Antibody variants against the ribosomal silencing factor RsfS

The target is ribosomal silencing factor RsfS from Pseudomonadota: MNTDQITAAVVEAIEDIKGQDIVVLDVSAQSSLFERMVIASADSTRQTKAIAHNVQEKLKEAGIPDQGIEGLASGEWVLLDLGSVIVHVMQPAVRQYYNLEALWSAAADQRSRRQSEA

The starting antibody Fv, numbered sequentially along each chain, is: VH: EVQLVESGGGLVQPGRSLRLSCTASGFTFSKRFMDWVRQAPGKGLEWVAEIRTRTGLYHTEYAESVKGRFTISRDDSKSIVYLQMNSLRTEDTALYYCTREFQDDDDFPPRHAMDVWGKGTTVTVSS VL: DIQMTQSPSSVSASVGDRVTITCRASQSISNRLNWYQQKPGKAPKLLIYKASSLHSGVPSRFSGSGSGTDFTLTISSLQPEDFASYFCQQAFFAPFTFGGGTKVEME

Modelled complex:
């Protein structure tokens, strides 16, 4: 699977568990180590974990095992490393505190900014 | 044993540059946010800069007083964080601490709290 | 930038006293407030994070409270080793500013 196919599978897996405000950022200009960042919200820590686990399982079934998962203890912000794609599943308040999408590309992410606007 | 050891401090004239280094050991450096915090003689603490991890694209934040002059960076293969200080001013005179951000239950995410501190390295900017 | 106003700037106290230190943020920072202790010639030590959670190894005589803009650090019964300077720090968004500090000294 290429990065676009991995990203599409990630978005579908997030939607399966009702993830909200999904933003896909192309970070290939800023990083030589990965190409996409996918950010989504969930209202509860249980839902963030469920989304992250569903992404992990769906990509594993498609032959893309993750390289690591972090943040499962609290569930406030779960991070899943799929190599070329990094997935962030966050409670809305935590997403505002860390402000990931505003930091990465103002010009390239005008559509993404609208999707994540609270 | 978790340790942070700063080096590279010294006496410099205003307008000059200096690079601080901080060598980390005893923890998984590549998974931790790192900060610089400074303390002028007889004064309080001032947060200077933060650098995130690879999965956060090494994103950096700076205090307004140093923005545009200072650059924080890291080398995860060597477990070193750097502070490049350009266009130094007398008000930059301070003891510079390297710090590690706390993670509850030793798990992501960082709390923007500094749980490990080095002894610091002294920077004196004097004409 | 979020300004952190800490009071008092100093307090004289005796062993066994209850000591209360306050910290005010210029805007709401939720519970995103940390407290540090610093003894002369030493690096600061983290005491409390998220306003009220004790860092590992911190004695239970230390407690923190508050949310929004007003926060309090309390030492329920001052011990000889508690004479030090105390700093609050907001962890809401960068720059992660510190308060001006409170020196707790022997009466």
């Amino acid at each position: 699977m290429n990065t676009d196919q991995i990203t599409a599978a990630v978005v579908e897996a997030i939607e399966d568990i009702k993830g909200q405000d999904i933003v896909v950022l192309d970070v290939s200009a800023q990083s030589s180590l990965f190409e996409r960042m996918v950010i989504a919200s969930a209202d509860s820590t249980r839902q963030t974990k469920a989304i992250a686990h569903n992404v992990q399982e769906k990509l594993k079934e498609a032959g893309i095992p993750d390289q690591g998962i972090e943040g499962l203890a609290s569930g406030e912000w779960v991070l899943l490393d799929l190599g070329s794609v990094i997935v962030h599943v966050m409670q809305p308040a935590v997403r505002q505190y860390y402000n990931l999408e505003a930091l990465w590309s103002a010009a390239a992410d005008q559509r993404s900014r609208r999707q994540s606007e609270a | 044993e978790v340790q942070l050891v700063e080096s590279g401090g010294g006496l410099v004239q205003p307008g000059r540059s200096l690079r601080l280094s901080c060598t980390a050991s005893g923890f998984t450096f590549s998974k931790r946010f790192m900060d610089w915090v400074r303390q002028a003689p007889g004064k309080g603490l001032e947060w200077v800069a933060e650098i995130r991890t690879r999965t956060g694209l090494y994103h950096t934040e700076y205090a307004e007083s140093v923005k545009g002059r200072f650059t924080i960076s890291r080398d995860d293969s060597k477990s070193i964080v750097y502070l490049q200080m350009n266009s130094l001013r007398t008000e930059d005179t301070a003891l510079y601490y390297c710090t590690r951000e706390f993670q509850d239950d030793d798990d992501f995410p960082p709390r923007h709290a500094m749980d490990v501190w080095g002894k610091g390295t002294t920077v004196t900017v004097s004409s | 930038d979020i300004q952190m106003t800490q009071s008092p700037s100093s307090v004289s106290a005796s062993v066994g006293d209850r000591v209360t230190i306050t910290c005010r943020a210029s805007q709401s920072i939720s519970n995103r407030l940390n407290w540090y202790q610093q003894k002369p010639g030493k690096a600061p030590k983290l005491l409390i994070y998220k306003a009220s959670s004790l860092h590992s190894g911190v004695p239970s005589r230390f407690s923190g409270s508050g949310s929004g803009t007003d926060f309090t650090l309390t030492i329920s019964s001052l011990q000889p080793e508690d004479f030090a300077s105390y700093f609050c720090q907001q962890a809401f968004f960068a720059p992660f500013t510190f308060g001006g500090g409170t020196k707790v000294e022997m009466e």

All structures and binding outcomes here are computer predictions, not measurements.

Trial 1, heavy-chain Lys31→Ile + Thr55→Ser, is predicted to diminish binding sharply. In the starting design, Lys31 rests against target Glu70, and Thr55 against target Leu79 and Ile86. The variant has no reliable pose. Losing a positive charge near an acid, or a methyl group beside hydrophobic residues, could each be responsible.

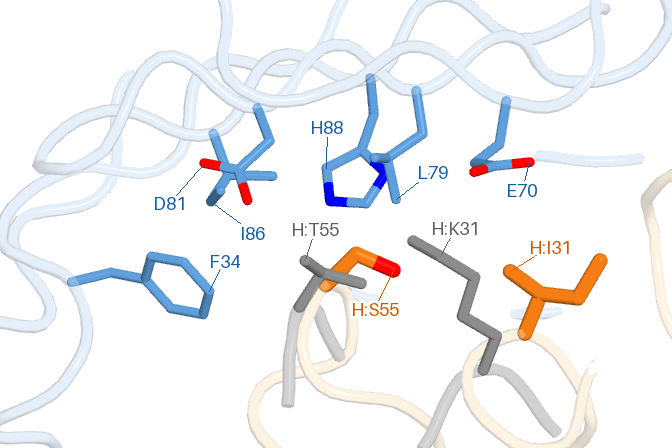
Heavy-chain Lys31→Ile + Thr55→Ser, with old side chains gray, new ones orange, and target residues including Glu70, Leu79 and Ile86 blue. The close-ups each come from a single predicted structure, whose polar contacts are dashed; the text follows the consensus of the predictions, so the two can differ.

Trial 2 tries heavy-chain Lys31→Met alone, and predicted binding is again greatly diminished. The complex cannot be modelled with confidence. Methionine is long and flexible like lysine but uncharged, which suggests that charge matters beside target Glu70.

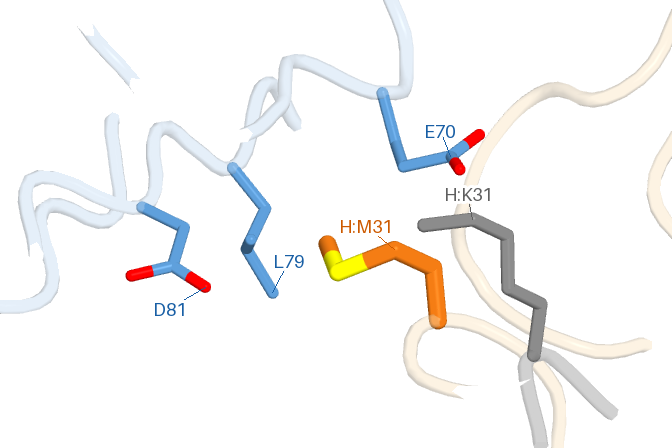
Heavy-chain Lys31→Met near target Glu70, Leu79 and Asp81.

In trial 3, heavy-chain Arg54→Ala is predicted to diminish binding severely. This CDR-H2 arginine lies against target Leu33 and forms a salt bridge with target Asp81. Alanine has neither the reach nor the charge, a likely explanation, although the variant's placement is uncertain.

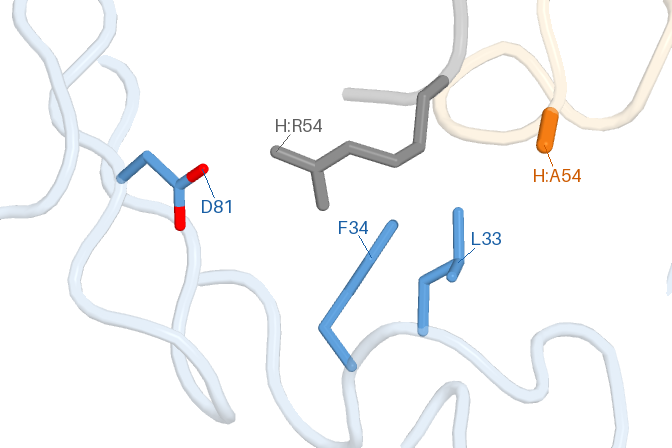
Heavy-chain Arg54→Ala near target Leu33, Phe34 and Asp81.

Heavy-chain Asp107→Gln, in trial 4, greatly diminishes predicted binding. From CDR-H3, Asp107 hydrogen-bonds to the backbone of a target loop at Gly71, Leu72 and Ala73. A short carboxylate is well suited to gathering backbone NH groups, and the longer, neutral glutamine probably cannot copy it. No dependable pose emerges.

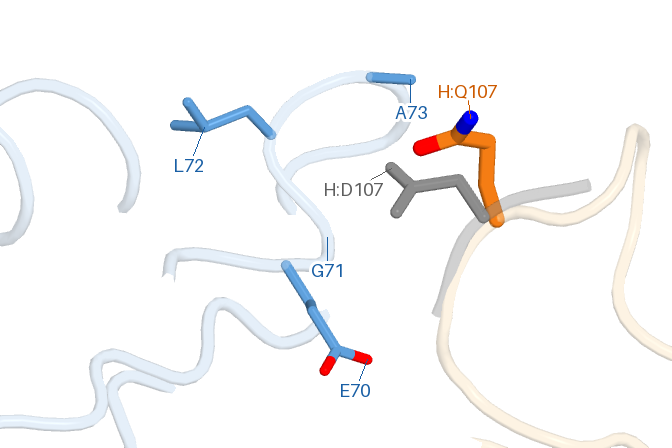
Heavy-chain Asp107→Gln near target Gly71, Leu72 and Ala73.

Trial 5 combines heavy-chain Asp104→Glu + light-chain Arg32→Tyr and leaves predicted binding about the same. Neither acid at 104 keeps a steady hold on the target, while tyrosine at 32 leans on target Tyr97 as arginine does. The starting design remains the current lead.

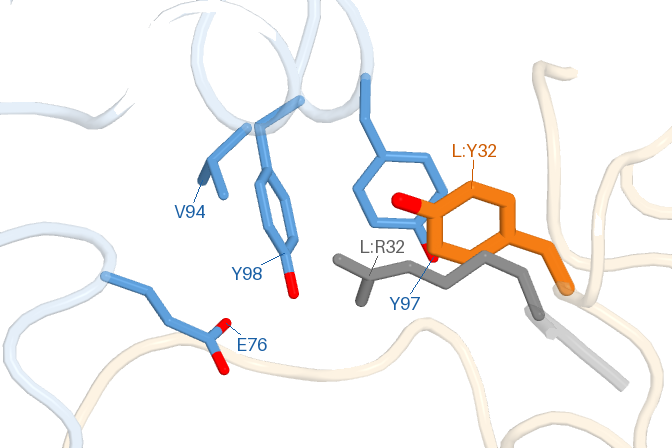
Light-chain Arg32→Tyr near target Tyr97 and Tyr98.

Trial 6, light-chain Phe92→Gly, is predicted to boost binding and becomes the current lead. The CDR-L3 phenylalanine presses against target Tyr97, whereas glycine only grazes it. Reduced contact does not itself explain a gain, but removing the ring may let the loop settle more comfortably.

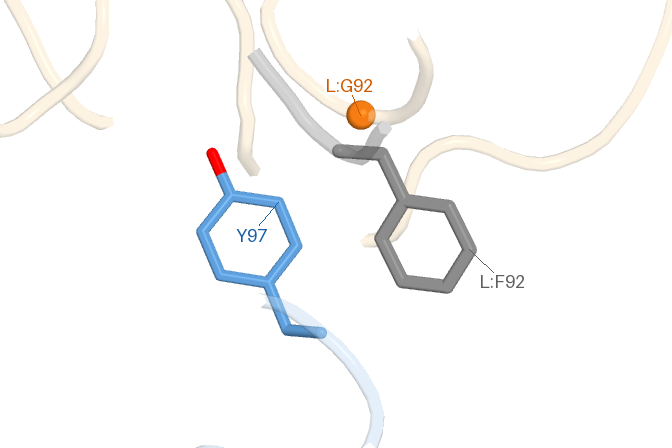
Light-chain Phe92→Gly beside target Tyr97.

Trial 7 puts light-chain Arg32→Tyr into the new lead, with essentially no change in predicted binding. Either side chain offers a flat face to target Tyr97, which may be why they are interchangeable. Heavy-chain Pro109 loses its contact with target Glu76, and the swap is not kept.

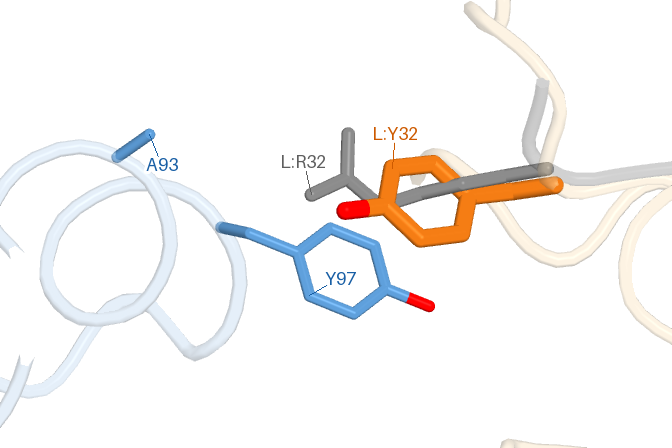
Light-chain Arg32→Tyr near target Ala93 and Tyr97.

In trial 8, heavy-chain Phe108→Tyr is predicted to diminish binding sharply. Phe108 sits across target strand residues Glu70, Trp77 and Leu79. Tyrosine keeps the latter two but loses Glu70, while heavy-chain Arg54 picks up target Phe34. The only chemical difference is a hydroxyl, so this site probably lacks room or a suitable partner for it.

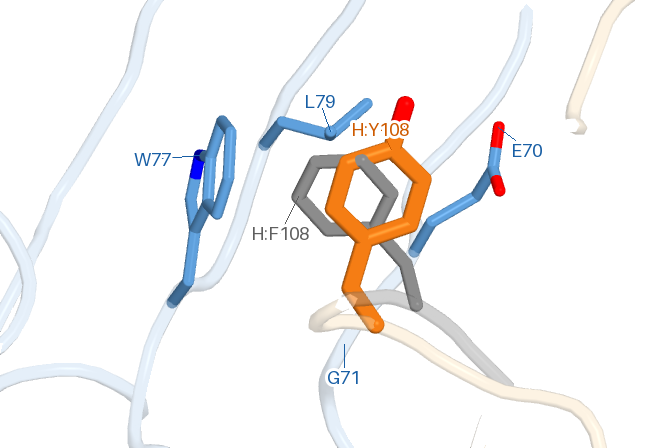
Heavy-chain Phe108→Tyr among target Glu70, Trp77 and Leu79.

With light-chain Ala91→Gly in trial 9, predicted binding is greatly diminished. Ala91 hydrogen-bonds to target Tyr97 through its backbone. Glycine could in principle do the same, yet the variant finds no convincing pose. With glycine already at 92, a second may leave the loop too floppy.

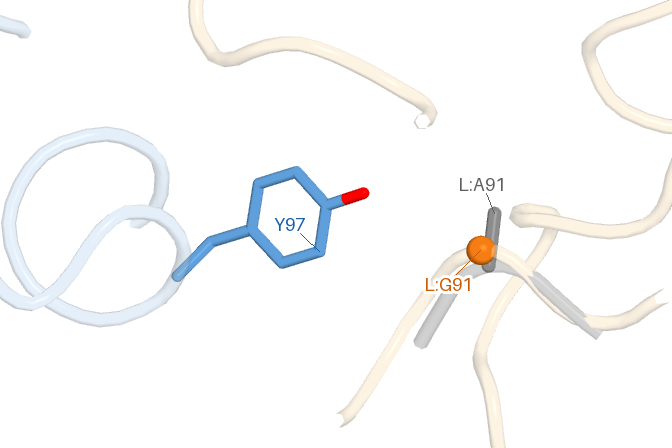
Light-chain Ala91→Gly beside target Tyr97, with the variant laid onto the earlier design's pose.

Trial 10, heavy-chain Asp105→Gly + Phe108→Tyr, is predicted to diminish binding severely. Asp105 only brushes target Ala73 in the current lead, and the variant's contacts are too uncertain to read. Tyr108 is very costly on its own, so the glycine's effect is unknown.

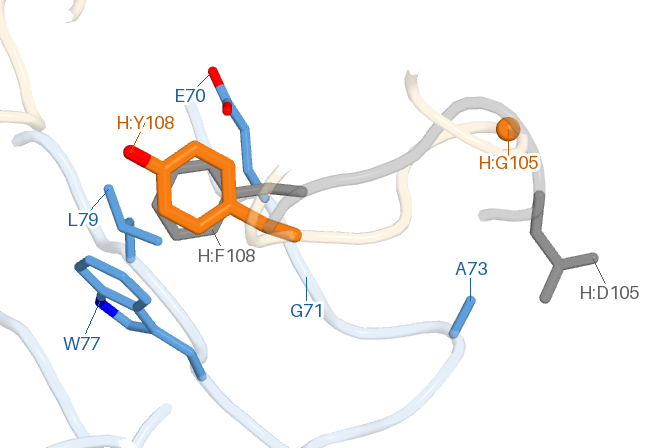
Heavy-chain Asp105→Gly + Phe108→Tyr near target Ala73, Trp77 and Leu79.

Heavy-chain Arg54→Val + Phe108→Tyr, in trial 11, also greatly diminishes predicted binding. Valine still touches target Leu33 but cannot form the salt bridge to target Asp81. Tyr108 this time retains target Glu70, Trp77 and Leu79. The missing charge and the added hydroxyl may both contribute.

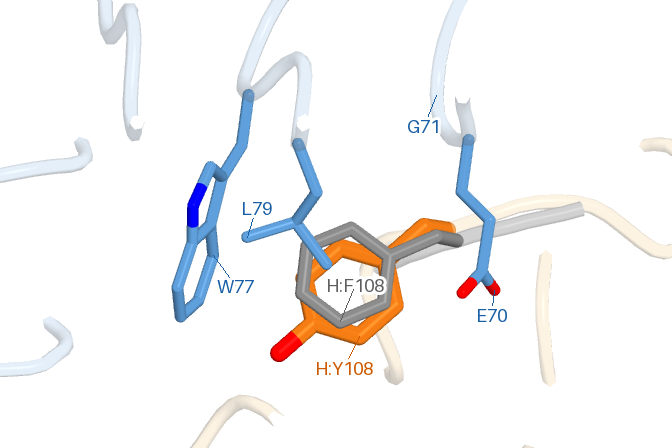
Heavy-chain Phe108→Tyr with target Glu70, Gly71, Trp77 and Leu79.

Trial 12 makes heavy-chain Asp107→Glu, which is predicted to diminish binding sharply. Glutamate gives up the backbone bonds to target Gly71, Leu72 and Ala73 and bonds to target Ser74 instead. New contacts elsewhere, including a salt bridge from heavy-chain Lys31 to target Glu70, do not compensate. Since the charge is unchanged, aspartate's shorter reach appears to be what fits this loop.

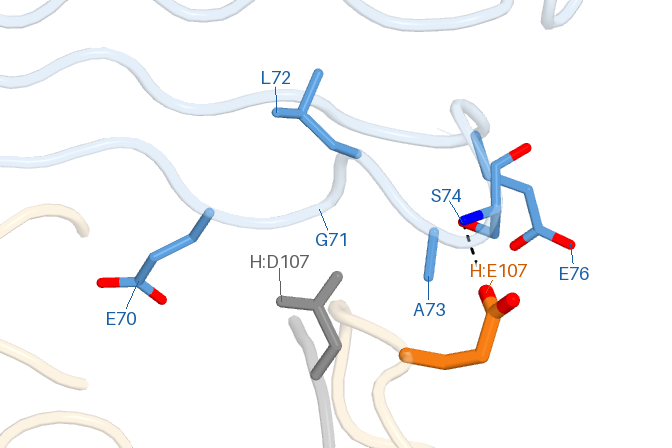
Heavy-chain Asp107→Glu beside target Gly71, Leu72, Ala73 and Ser74.

In trial 13, heavy-chain Glu101→Thr + light-chain Arg32→Ile is predicted to diminish binding. Position 101 has no lasting target contact before or after, isoleucine still meets target Tyr97, and heavy-chain His112 gains a hydrogen bond to that tyrosine. These contacts do not explain the decline.

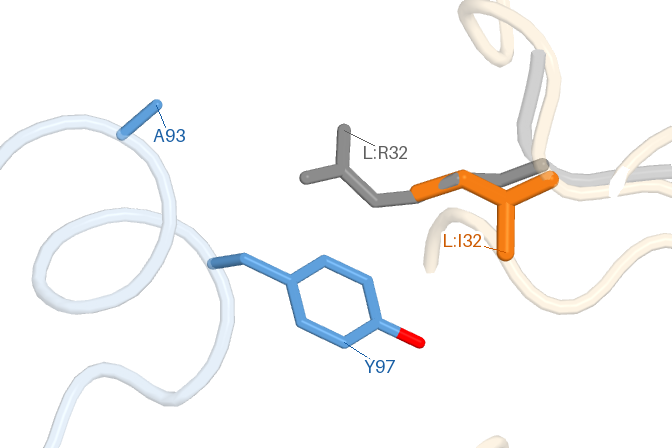
Light-chain Arg32→Ile near target Ala93 and Tyr97.

Trial 14 pairs heavy-chain Gly56→Leu + light-chain Phe93→Gln and is predicted to boost binding, so both swaps enter the current lead. Gly56 scarcely reaches target Leu103, whereas leucine settles against target Trp77 and His88. Neither residue at 93 steadily touches the target. Covering those rings with a hydrophobic side chain is a plausible benefit, but neither swap is tested alone.

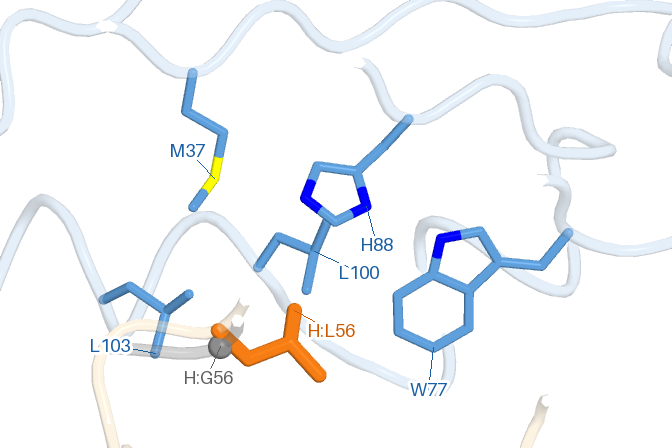
Heavy-chain Gly56→Leu among target Trp77, His88 and Leu103.

Light-chain Ala91→Asn, in trial 15, boosts predicted binding further and is carried forward. The backbone hydrogen bond to target Tyr97 persists, and no new contact accounts for the gain. Asparagine may favor a useful loop shape.

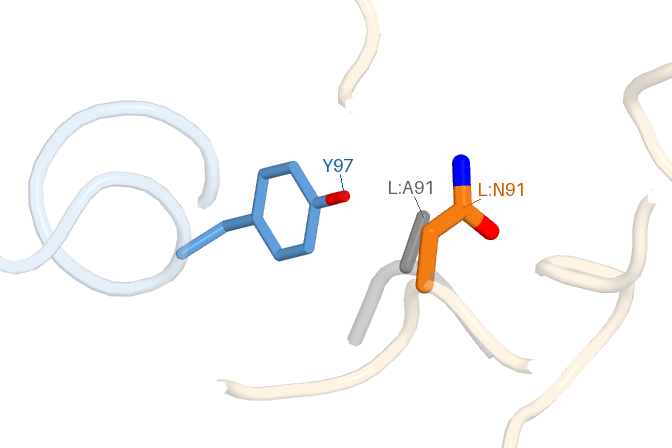
Light-chain Ala91→Asn beside target Tyr97.

Trial 16, heavy-chain Leu57→Asn + light-chain Asn91→Gly, is predicted to diminish binding greatly. Leu57 covers a hydrophobic target patch of Val27, Phe34 and Met37, while polar asparagine only skims Gln30, Ser31 and Phe34. The backbone bond to target Tyr97 shifts from light-chain position 91 to Gly92, and heavy-chain Lys31, Arg52 and Thr55 lose contacts. Either swap could drive this wider disturbance.

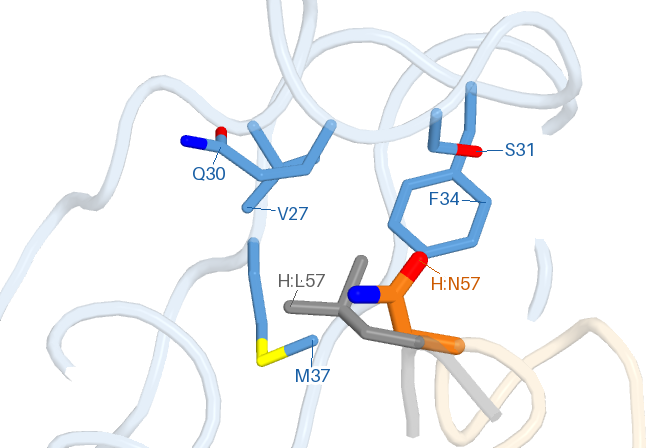
Heavy-chain Leu57→Asn near target Val27, Gln30, Ser31, Phe34 and Met37.

In trial 17, heavy-chain Leu56→Gln + Phe108→Lys severely diminishes predicted binding. Glutamine stays on target Trp77 but trades His88 for Leu100. Lysine leaves the target surface around Trp77 and Leu79 for a salt bridge with Glu76, and heavy-chain Asp107 loses its bond to target Leu72. A new ion pair seems unable to repay the lost packing, though the swaps' effects cannot be separated.

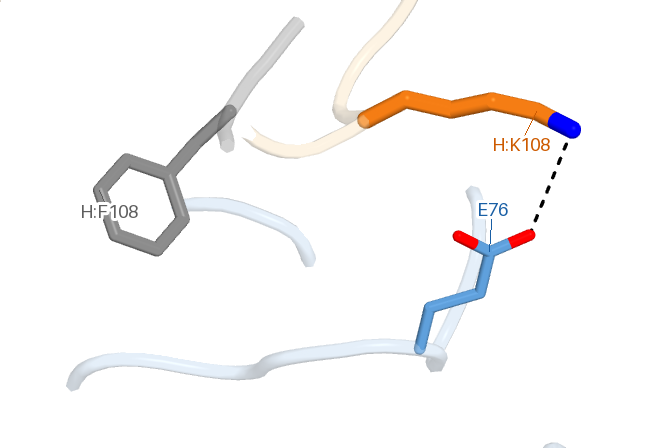
Heavy-chain Phe108→Lys beside target Glu76, with the old binder laid onto the new pose.

The best design is that of trial 15, carrying heavy-chain Gly56→Leu and light-chain Ala91→Asn + Phe92→Gly + Phe93→Gln. Its interface is modelled with confidence, and it is predicted to bind far better than the start.

Its sequence is: VH: EVQLVESGGGLVQPGRSLRLSCTASGFTFSKRFMDWVRQAPGKGLEWVAEIRTRTLLYHTEYAESVKGRFTISRDDSKSIVYLQMNSLRTEDTALYYCTREFQDDDDFPPRHAMDVWGKGTTVTVSS VL: DIQMTQSPSSVSASVGDRVTITCRASQSISNRLNWYQQKPGKAPKLLIYKASSLHSGVPSRFSGSGSGTDFTLTISSLQPEDFASYFCQQNGQAPFTFGGGTKVEME

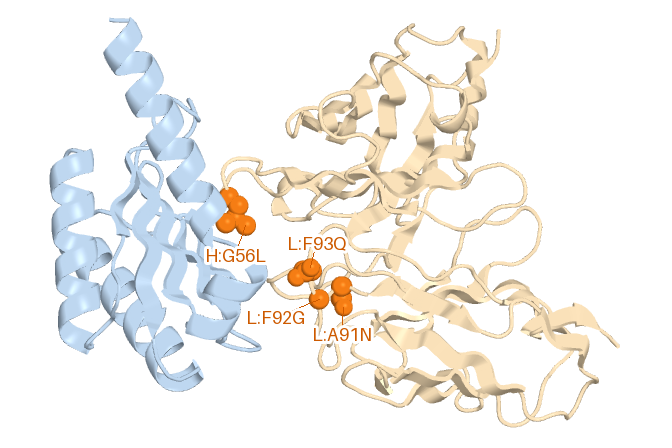
The whole final complex, with the target pale blue, the antibody pale orange, and side chains that differ from the start as orange spheres.

The predictions favor a heavy chain that covers the hydrophobic surface of RsfS with nonpolar side chains: Phe108 on target Trp77 and Leu79, Leu57 on target Val27, Phe34 and Met37, and Leu56 on target Trp77 and His88, with Thr55 alongside on target Leu79 and Ile86. The evidence for positions 55 to 57 comes only from paired swaps. Around this core they favor well-placed heavy-chain charges: Arg54 for target Asp81, Lys31 beside target Glu70, and the short Asp107 for the target backbone from Gly71 to Ala73.

On the light chain, which meets target Tyr97, they favor asparagine at 91 and glycine at 92, and accept arginine or tyrosine at 32. They argue against glycine at light-chain 91 and, on the heavy chain, against removing those charges, lengthening Asp107, or adding even a hydroxyl to Phe108.